The target was a glutaredoxin from Bacillota.

Target sequence: MNPAEIIIIADGEATACCTEAPDLHTQIRYLAQGLSLAYGDQLTVEFLDLRQAPDHPLVRQVQAEGRRLPLLIFNREVKFEGGIPLLALKTMLERAGIFPRNGGESR

Starting nanobody, numbered sequentially along the chain like the target: QVQLQESGGGLVQPGGSLRLSCAASGSISNVYRIGWYRQPPGKQREWVATINYFGGDKYADSVKGRFAISRDNAKNTVYLQMNDLKPEDTAVYYCNARGLINQSWGQGTQVTVSS

Here is the predicted structure of the unmutated complex.
């Protein structure tokens, strides 16, 4: 089994603005954890906070290209930027033959 | 371009150990992930272990607790320590490096676990 690679890049310094909802960094971390739980060994999922890893090669590249965050890379291709729509992500995975391992997904 | 050279394969009895090495050269500053894959006889290549940019490691379920991936940044070398080897671990083992545009594969090293 060759797991697909998902790398999610976000800006962890979404400080001080405003909302009572979990901040974007927290939401993206939950997404990364949820993907790992739902898909198991079908995916390798990594979350990069651009503030924690400014020298990471992928962080350098997305900044040099002016890409909008948050951003998702699937198998070395940027598939989402400026937001990660959950339904579109699930559809992309299904089209790649990747399905949740158990019917009892976590919320 | 990244060039990878595996070494350390061989014949070993069940329960034995081997350490594979993957020496990387070339444009390695753009590499963000190195992993080991294996191809058992007559089967598709399968993932074994990955070490990320930060040194974090992940493993396929079939090798957890028996295999350990590690890195020596001074030598640009990644290791796969394989313990408690079983006949089903018999495969050609490939090193893989993922970078910004490309990924690179080594030529493979044969591991045979047989009594």

All structures and binding effects described here were computed, and however plausible they seem, none was measured.

## Design 1: Y32V and G99R

In the binder's CDR1, Tyr32 hydrogen-bonded to the target's Glu5 and lay against Ile7, His56, Pro57 and Leu58. Gly99, in CDR3, only grazed the target's Arg76. With Y32V and G99R, the design ranked far worse than the starting sequence, which remained the incumbent, or best design so far. No reliable binding pose emerged. Valine lacks tyrosine's reach and hydroxyl, and the new arginine may have been repelled by Arg76, but the effects could not be separated.

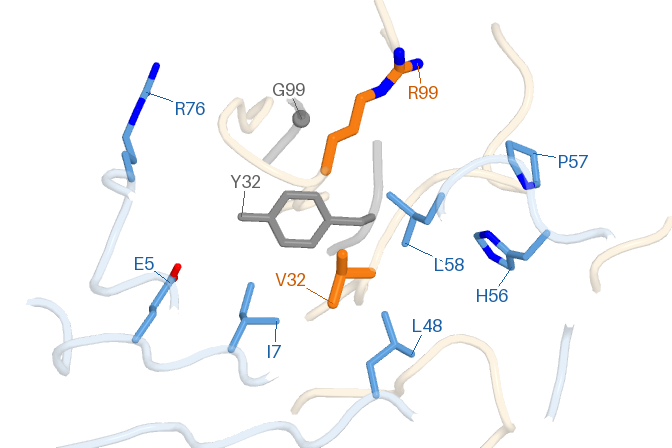
Y32V and G99R near the target's Glu5, His56, Leu58 and Arg76, with old side chains in gray, new ones in orange and target residues in blue. Each close-up shows one of several predicted models, with close polar atoms joined by dashes; the text follows the consensus of the predictions, so the two can differ.

## Design 2: Y32F

Y32F kept the binder's aromatic ring and removed only the hydroxyl that had bonded to the target's Glu5. The predicted effect was strongly negative, and the complex could not be modelled with confidence. The ring alone apparently did not suffice, perhaps because a carboxylate beside a nonpolar patch needs a hydrogen-bond donor.

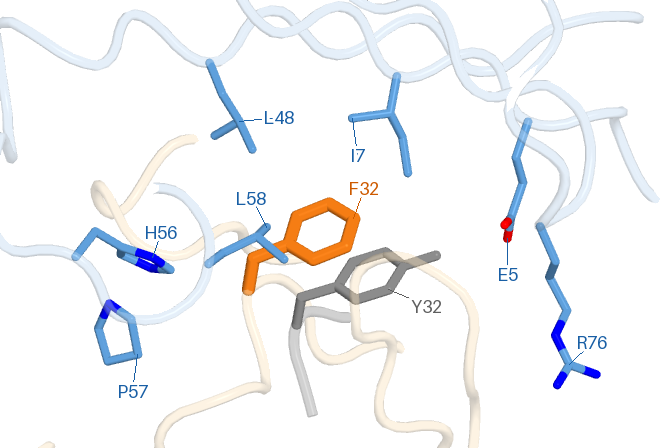
Y32F with the target's Glu5, Ile7, His56, Pro57 and Leu58.

## Design 3: K58R and N102S

The binder's Lys58, in CDR2, brushed the target's Thr44 and Val45, while Asn102, in CDR3, was just within reach of the target's Arg76. Together, K58R and N102S scored far below the incumbent. The design had no dependable pose, and such faint original contacts did not explain so large a loss.

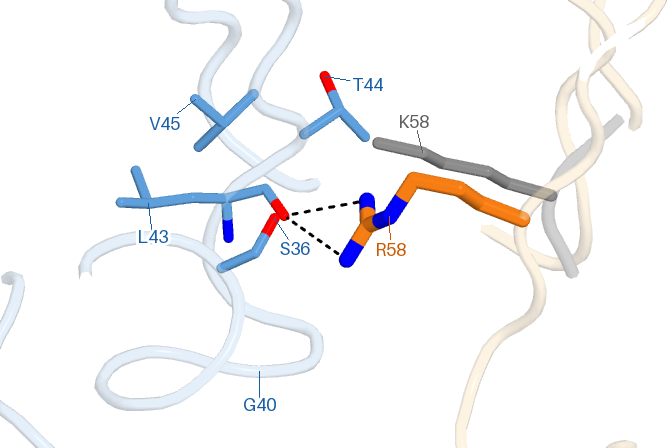
K58R near the target's Leu43, Thr44 and Val45.

## Design 4: K58M

K58M replaced the binder's lysine at the edge of the target's Thr44 and Val45 with an uncharged chain of similar length. The design ranked about level with the incumbent and was not kept. Met58 rested against Thr44. Elsewhere, the binder's Ser29 gained a backbone hydrogen bond to the target's Arg60 and its Leu100 reached Ile73, while its Asn52 lost touch with the target's Glu46. A positive charge at binder position 58 therefore seemed dispensable.

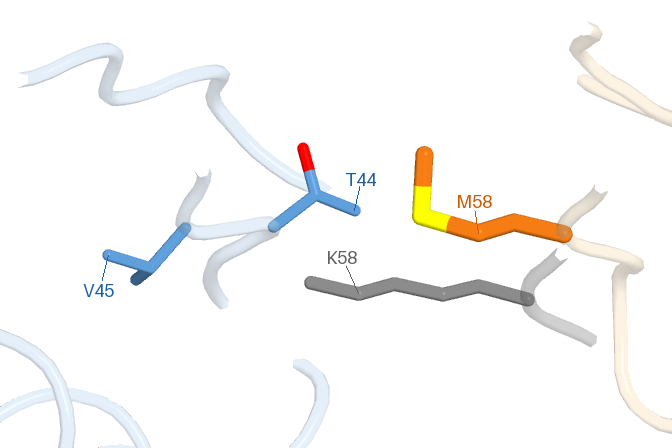
K58M beside the target's Thr44 and Val45.

## Design 5: R98K and L100F

R98K and L100F both altered CDR3, where Arg98 formed a salt bridge with the target's Glu5 and lay along Arg76, and Leu100 met the target's helix at Pro57, Leu58 and Gln61. The result was expected to be a much weaker binder, and its placement was uncertain. Lysine keeps the charge but lacks arginine's broad, flat guanidinium group, and phenylalanine is bulkier than leucine. Either could have spoiled the fit.

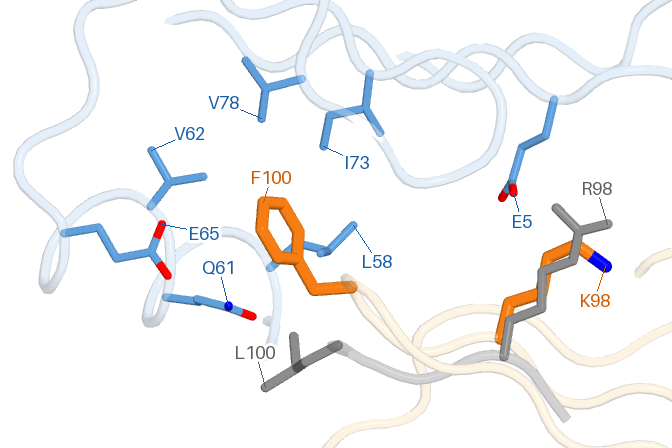
R98K and L100F among the target's Glu5, Leu58, Gln61 and Ile73.

## Design 6: N102L

N102L put a hydrophobic side chain in place of the binder's Asn102, which had only marginal contact with the target's Arg76. It ranked worse than the incumbent and gave no trustworthy pose. The contacts offered little explanation, although asparagine may have supported the loop's shape or suited an exposed position better.

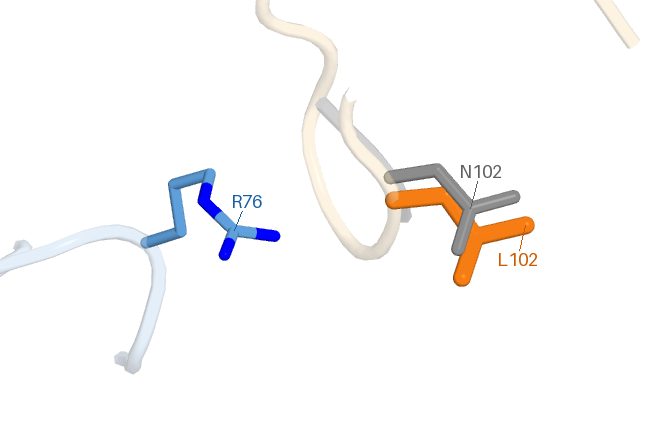
N102L next to the target's Arg76.

## Design 7: R33K, F54G, K58N and R98T

This design combined R33K, F54G, K58N and R98T. The binder's Arg33 and Arg98 had formed salt bridges with the target's Glu5, and Arg33 also hydrogen-bonded to Thr44. The binder's Phe54 covered the target's Leu48, Ala53 and His56, while its Lys58 skimmed Thr44 and Val45. The combination scored far below the incumbent, with no credible pose. Removing an aromatic ring and a charged partner for Glu5 was plausibly costly, though no single mutation could be blamed.

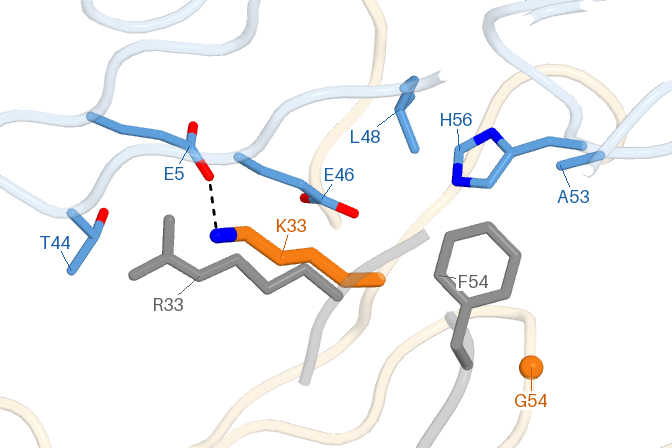
R33K and F54G near the target's Glu5, Thr44, Leu48, Ala53 and His56.

## Design 8: R33K and Y53W

R33K again changed the binder's link to the target's Glu5 and Thr44. It was paired with Y53W in CDR2, where Tyr53 hydrogen-bonded to the backbone of the target's Asp55 and leaned on His56 and Pro57. This design was expected to be a stronger binder and became the incumbent.

Lys33 gave up Thr44 but formed salt bridges with the target's Glu5 and Glu46. Trp53 lost the hydrogen bond and spread over Asp55, His56 and Pro57. The binder's Ser29 and Leu100 also picked up the target's Arg60 and Ile73, respectively. A flexible lysine may have suited the neighboring carboxylates, although neither mutation was tested alone.

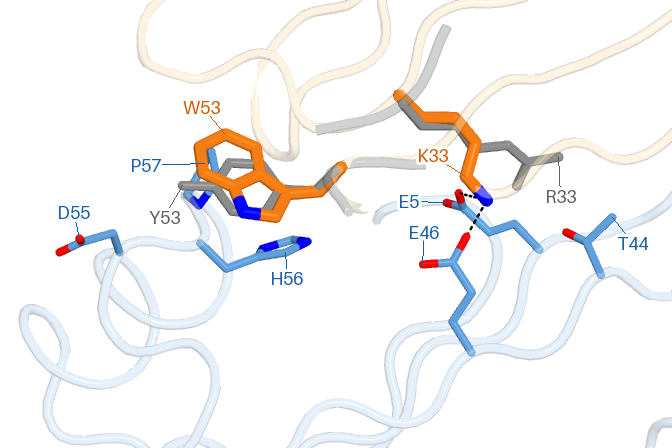
R33K and Y53W with the target's Glu5, Glu46, Asp55, His56 and Pro57.

## Design 9: S29A and L100W

In the new incumbent, the binder's Ser29 made a backbone hydrogen bond to the target's Arg60, and Leu100 nestled among the target's Leu58, Gln61, Ile73 and Arg76. For S29A with L100W, the predicted effect was large and negative. No pose could be assigned with confidence. Since alanine can make the same backbone bond, crowding by tryptophan seemed the likelier cause.

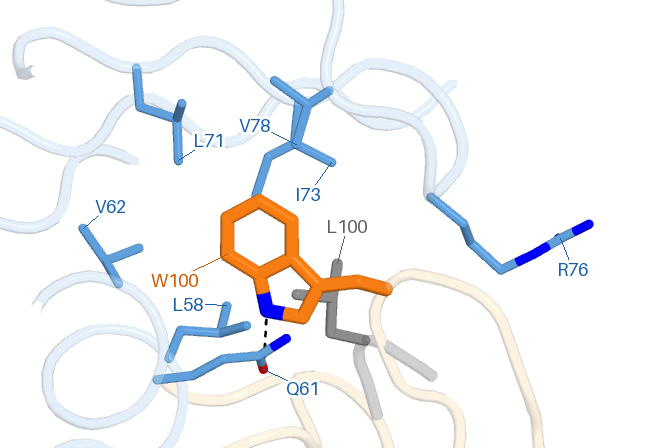
L100W among the target's Leu58, Gln61, Ile73 and Arg76.

## Design 10: V31I, W53Y, K58R and I101Y

The mutations here were V31I, W53Y, K58R and I101Y. The binder's Val31 grazed the target's Pro57, its Trp53 covered Asp55 to Pro57, its Lys58 rested on Thr44, and its Ile101, in CDR3, made a backbone hydrogen bond to Arg76. The design scored below the incumbent.

Tyr101 hydrogen-bonded to the target's Glu65 and Arg67 and contacted Val78. Ile31 remained peripheral, Tyr53 kept His56 and Pro57, and Arg58 drew back from Thr44. However, the binder's Tyr32 lost contact with the target's Pro57, its Asn52 with Glu46, and its Arg98 lost its packing against Glu5 while lying near the like-charged Arg76. These disturbances may have outweighed the new bonds.

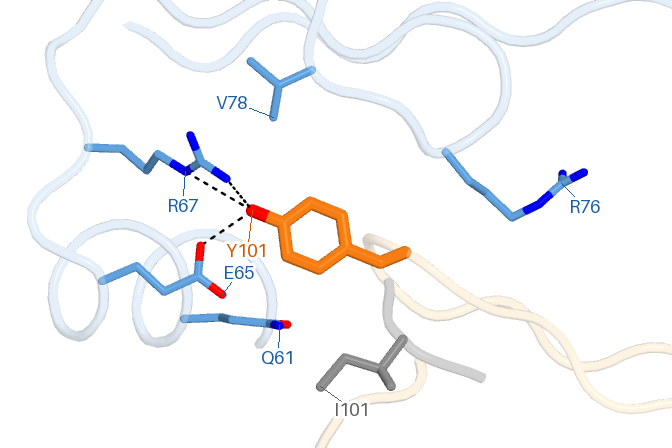
I101Y near the target's Glu65, Arg67, Arg76 and Val78.

## Design 11: G99M

G99M added a side chain to the binder's Gly99, whose backbone now hydrogen-bonded to the target's Arg76. The design ranked far better and took over as the incumbent. Met99 itself hardly met Arg76, and the binder's Leu100 lost contact with that residue, but its Ile101 gained a hydrogen bond from main chain to main chain with Arg76. The benefit was probably indirect: replacing a flexible glycine may have steadied CDR3 in a shape suited to this pairing.

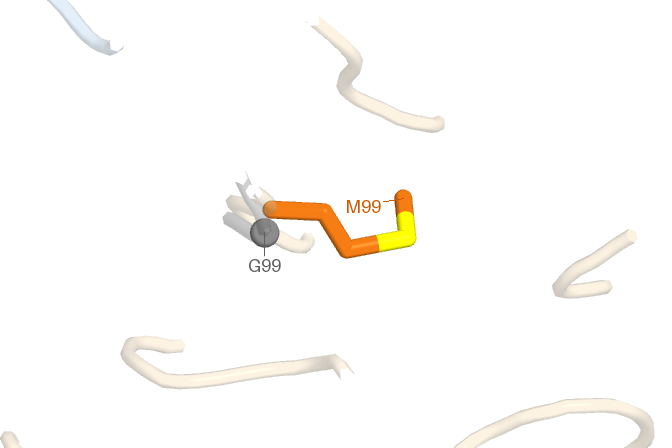
G99M, with no target residue close enough to be drawn.

## Design 12: Y32F, R98H, L100R and Q103E

Y32F, R98H, L100R and Q103E were introduced together. The binder's Tyr32 and Arg98 had engaged the target's Glu5, its Leu100 sat against Leu58, Gln61 and Ile73, and its Gln103, in CDR3, touched Arg76. The design was expected to be a far weaker binder and lacked a reliable pose. Y32F had already been damaging alone. Histidine, being mostly neutral, probably also weakened the attraction to Glu5, and Arg100 brought charge to a largely nonpolar site.

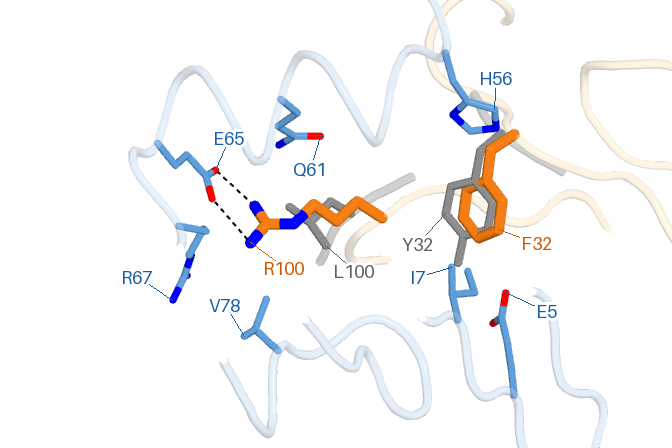
Y32F and L100R near the target's Glu5, Ile7, His56, Gln61 and Glu65.

## Design 13: S29G

S29G removed the side chain from the binder's Ser29, the CDR1 residue with a backbone hydrogen bond to the target's Arg60. The predicted effect was essentially neutral, and the incumbent stayed. Gly29 made the same bond, suggesting that the serine side chain contributed little.

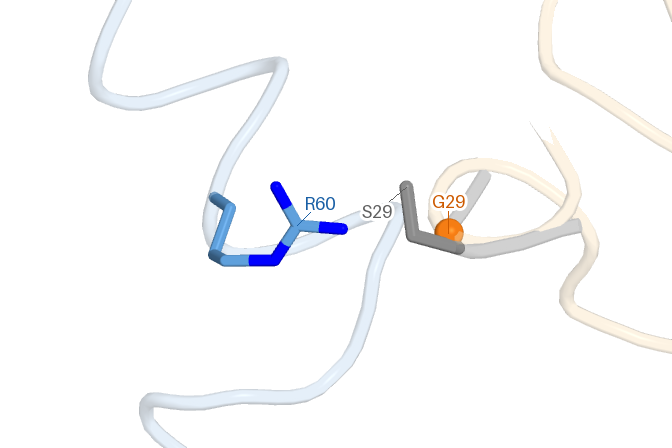
S29G beside the target's Arg60.

## Design 14: N30S, W53Y, I101Y and Q103E

This design carried N30S, W53Y, I101Y and Q103E. The binder's Asn30 lay at the fringe of the target's Pro57, Arg60 and Gln61, and its Trp53 covered Asp55 to Pro57. Its Ile101 paired with the backbone of the target's Arg76, which its Gln103 also touched. The design scored above the incumbent and replaced it.

Glu103 formed a salt bridge with Arg76. Tyr101 kept the backbone pairing, hydrogen-bonded to the target's Glu65 and Arg67, and lay against Glu77 and Val78. Tyr53 recovered its bond to the Asp55 backbone, while Ser30 only brushed Pro57. The binder's Tyr32 and Leu100 also reached Arg76 and Val78, respectively, although its Asn52 left the target's Glu46. W53Y and I101Y had appeared in the lower-ranked design 10, so their value may have depended on context, such as Met99, or the gain may have come from the other mutations.

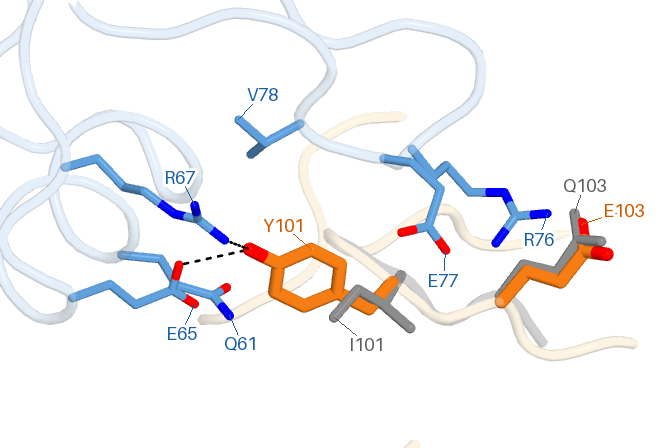
I101Y and Q103E with the target's Glu65, Arg67, Arg76, Glu77 and Val78.

## Design 15: L100S

L100S put a small polar residue in place of the binder's Leu100, by now in contact with the target's Leu58, Gln61, Ile73 and Val78. It ranked far worse than the incumbent. Ser100 retained only Gln61. The binder's Tyr101 gained contact with Gln61 but lost its bonds to Arg67 and the Arg76 backbone. Its Tyr32 also left Arg76, and its Arg98 lay close to that residue's like charge. Leucine thus appeared both to fill a hydrophobic site and to hold its neighbors in position.

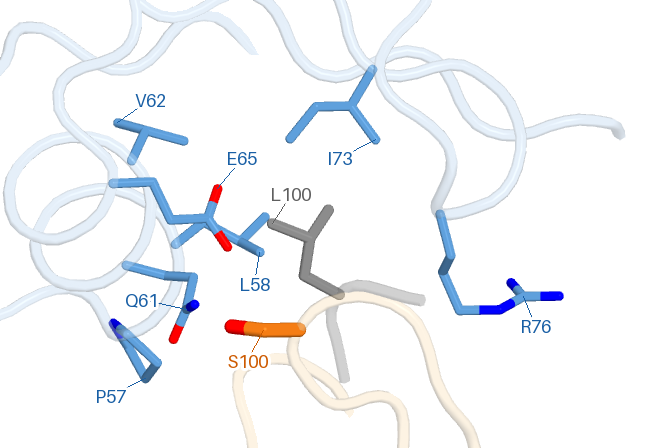
L100S among the target's Leu58, Gln61, Val62 and Ile73.

## Design 16: Y32F, Y53N, L100V and Y101R

Y32F, Y53N and Y101R changed the binder tyrosines that bonded, respectively, to the target's Glu5, its Asp55 backbone, and its Glu65 and Arg67. L100V shortened the leucine resting on the target's Leu58, Ile73 and Val78. The predicted effect was strongly negative, and no convincing pose was found. Y32F alone might have accounted for this, though the other mutations also removed aromatic or aliphatic surface.

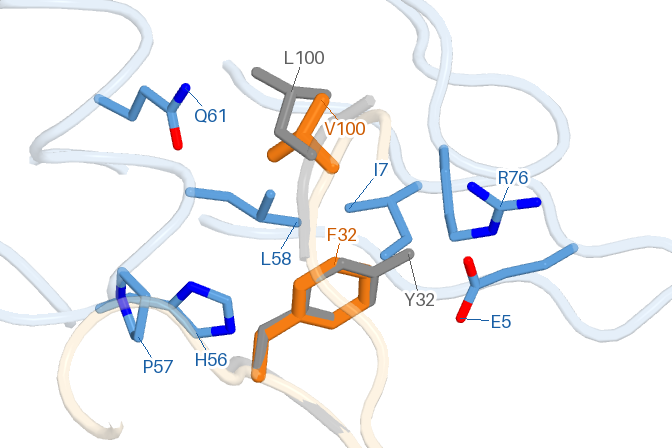
Y32F and L100V, laid onto the incumbent's pose, near the target's Glu5, Ile7, His56, Leu58 and Gln61.

## What the predictions favored

Design 14 was the best overall, ranking far better than the start, and its interface was predicted with confidence. It carried N30S, R33K, G99M, I101Y and Q103E, with position 53 back to tyrosine.

Final sequence: QVQLQESGGGLVQPGGSLRLSCAASGSISSVYKIGWYRQPPGKQREWVATINYFGGDKYADSVKGRFAISRDNAKNTVYLQMNDLKPEDTAVYYCNARMLYNESWGQGTQVTVSS

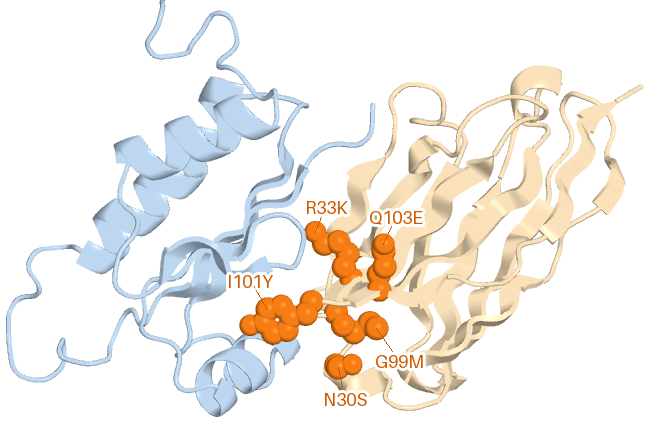
The final complex, with the target in pale blue, the binder in pale orange and side chains that differ from the start as orange spheres.

The predictions favored a binder that surrounded the target's Glu5 with the hydroxyl of Tyr32 and the positive charges of Lys33 and Arg98, with Lys33 also reaching the target's Glu46. Aromatic rings at binder positions 32, 53 and 54 covered the surface around the target's His56, and Leu100 fitted against its Leu58, Ile73 and Val78. Around the target's Arg76, the preferred CDR3 had methionine in place of glycine at position 99, backbone pairing through Tyr101, whose side chain reached Glu65 and Arg67, and an acidic Glu103. The support for Tyr101, Glu103 and Lys33 came only from combined mutations.

The changes most clearly disfavored were removing the hydroxyl of the binder's Tyr32, putting serine at position 100 and, less severely, putting leucine at position 102. Every design that replaced Arg98 or enlarged Leu100 also ranked far worse, though always alongside other mutations. Glycine at binder position 29 and methionine at 58 were tolerated, with no predicted gain.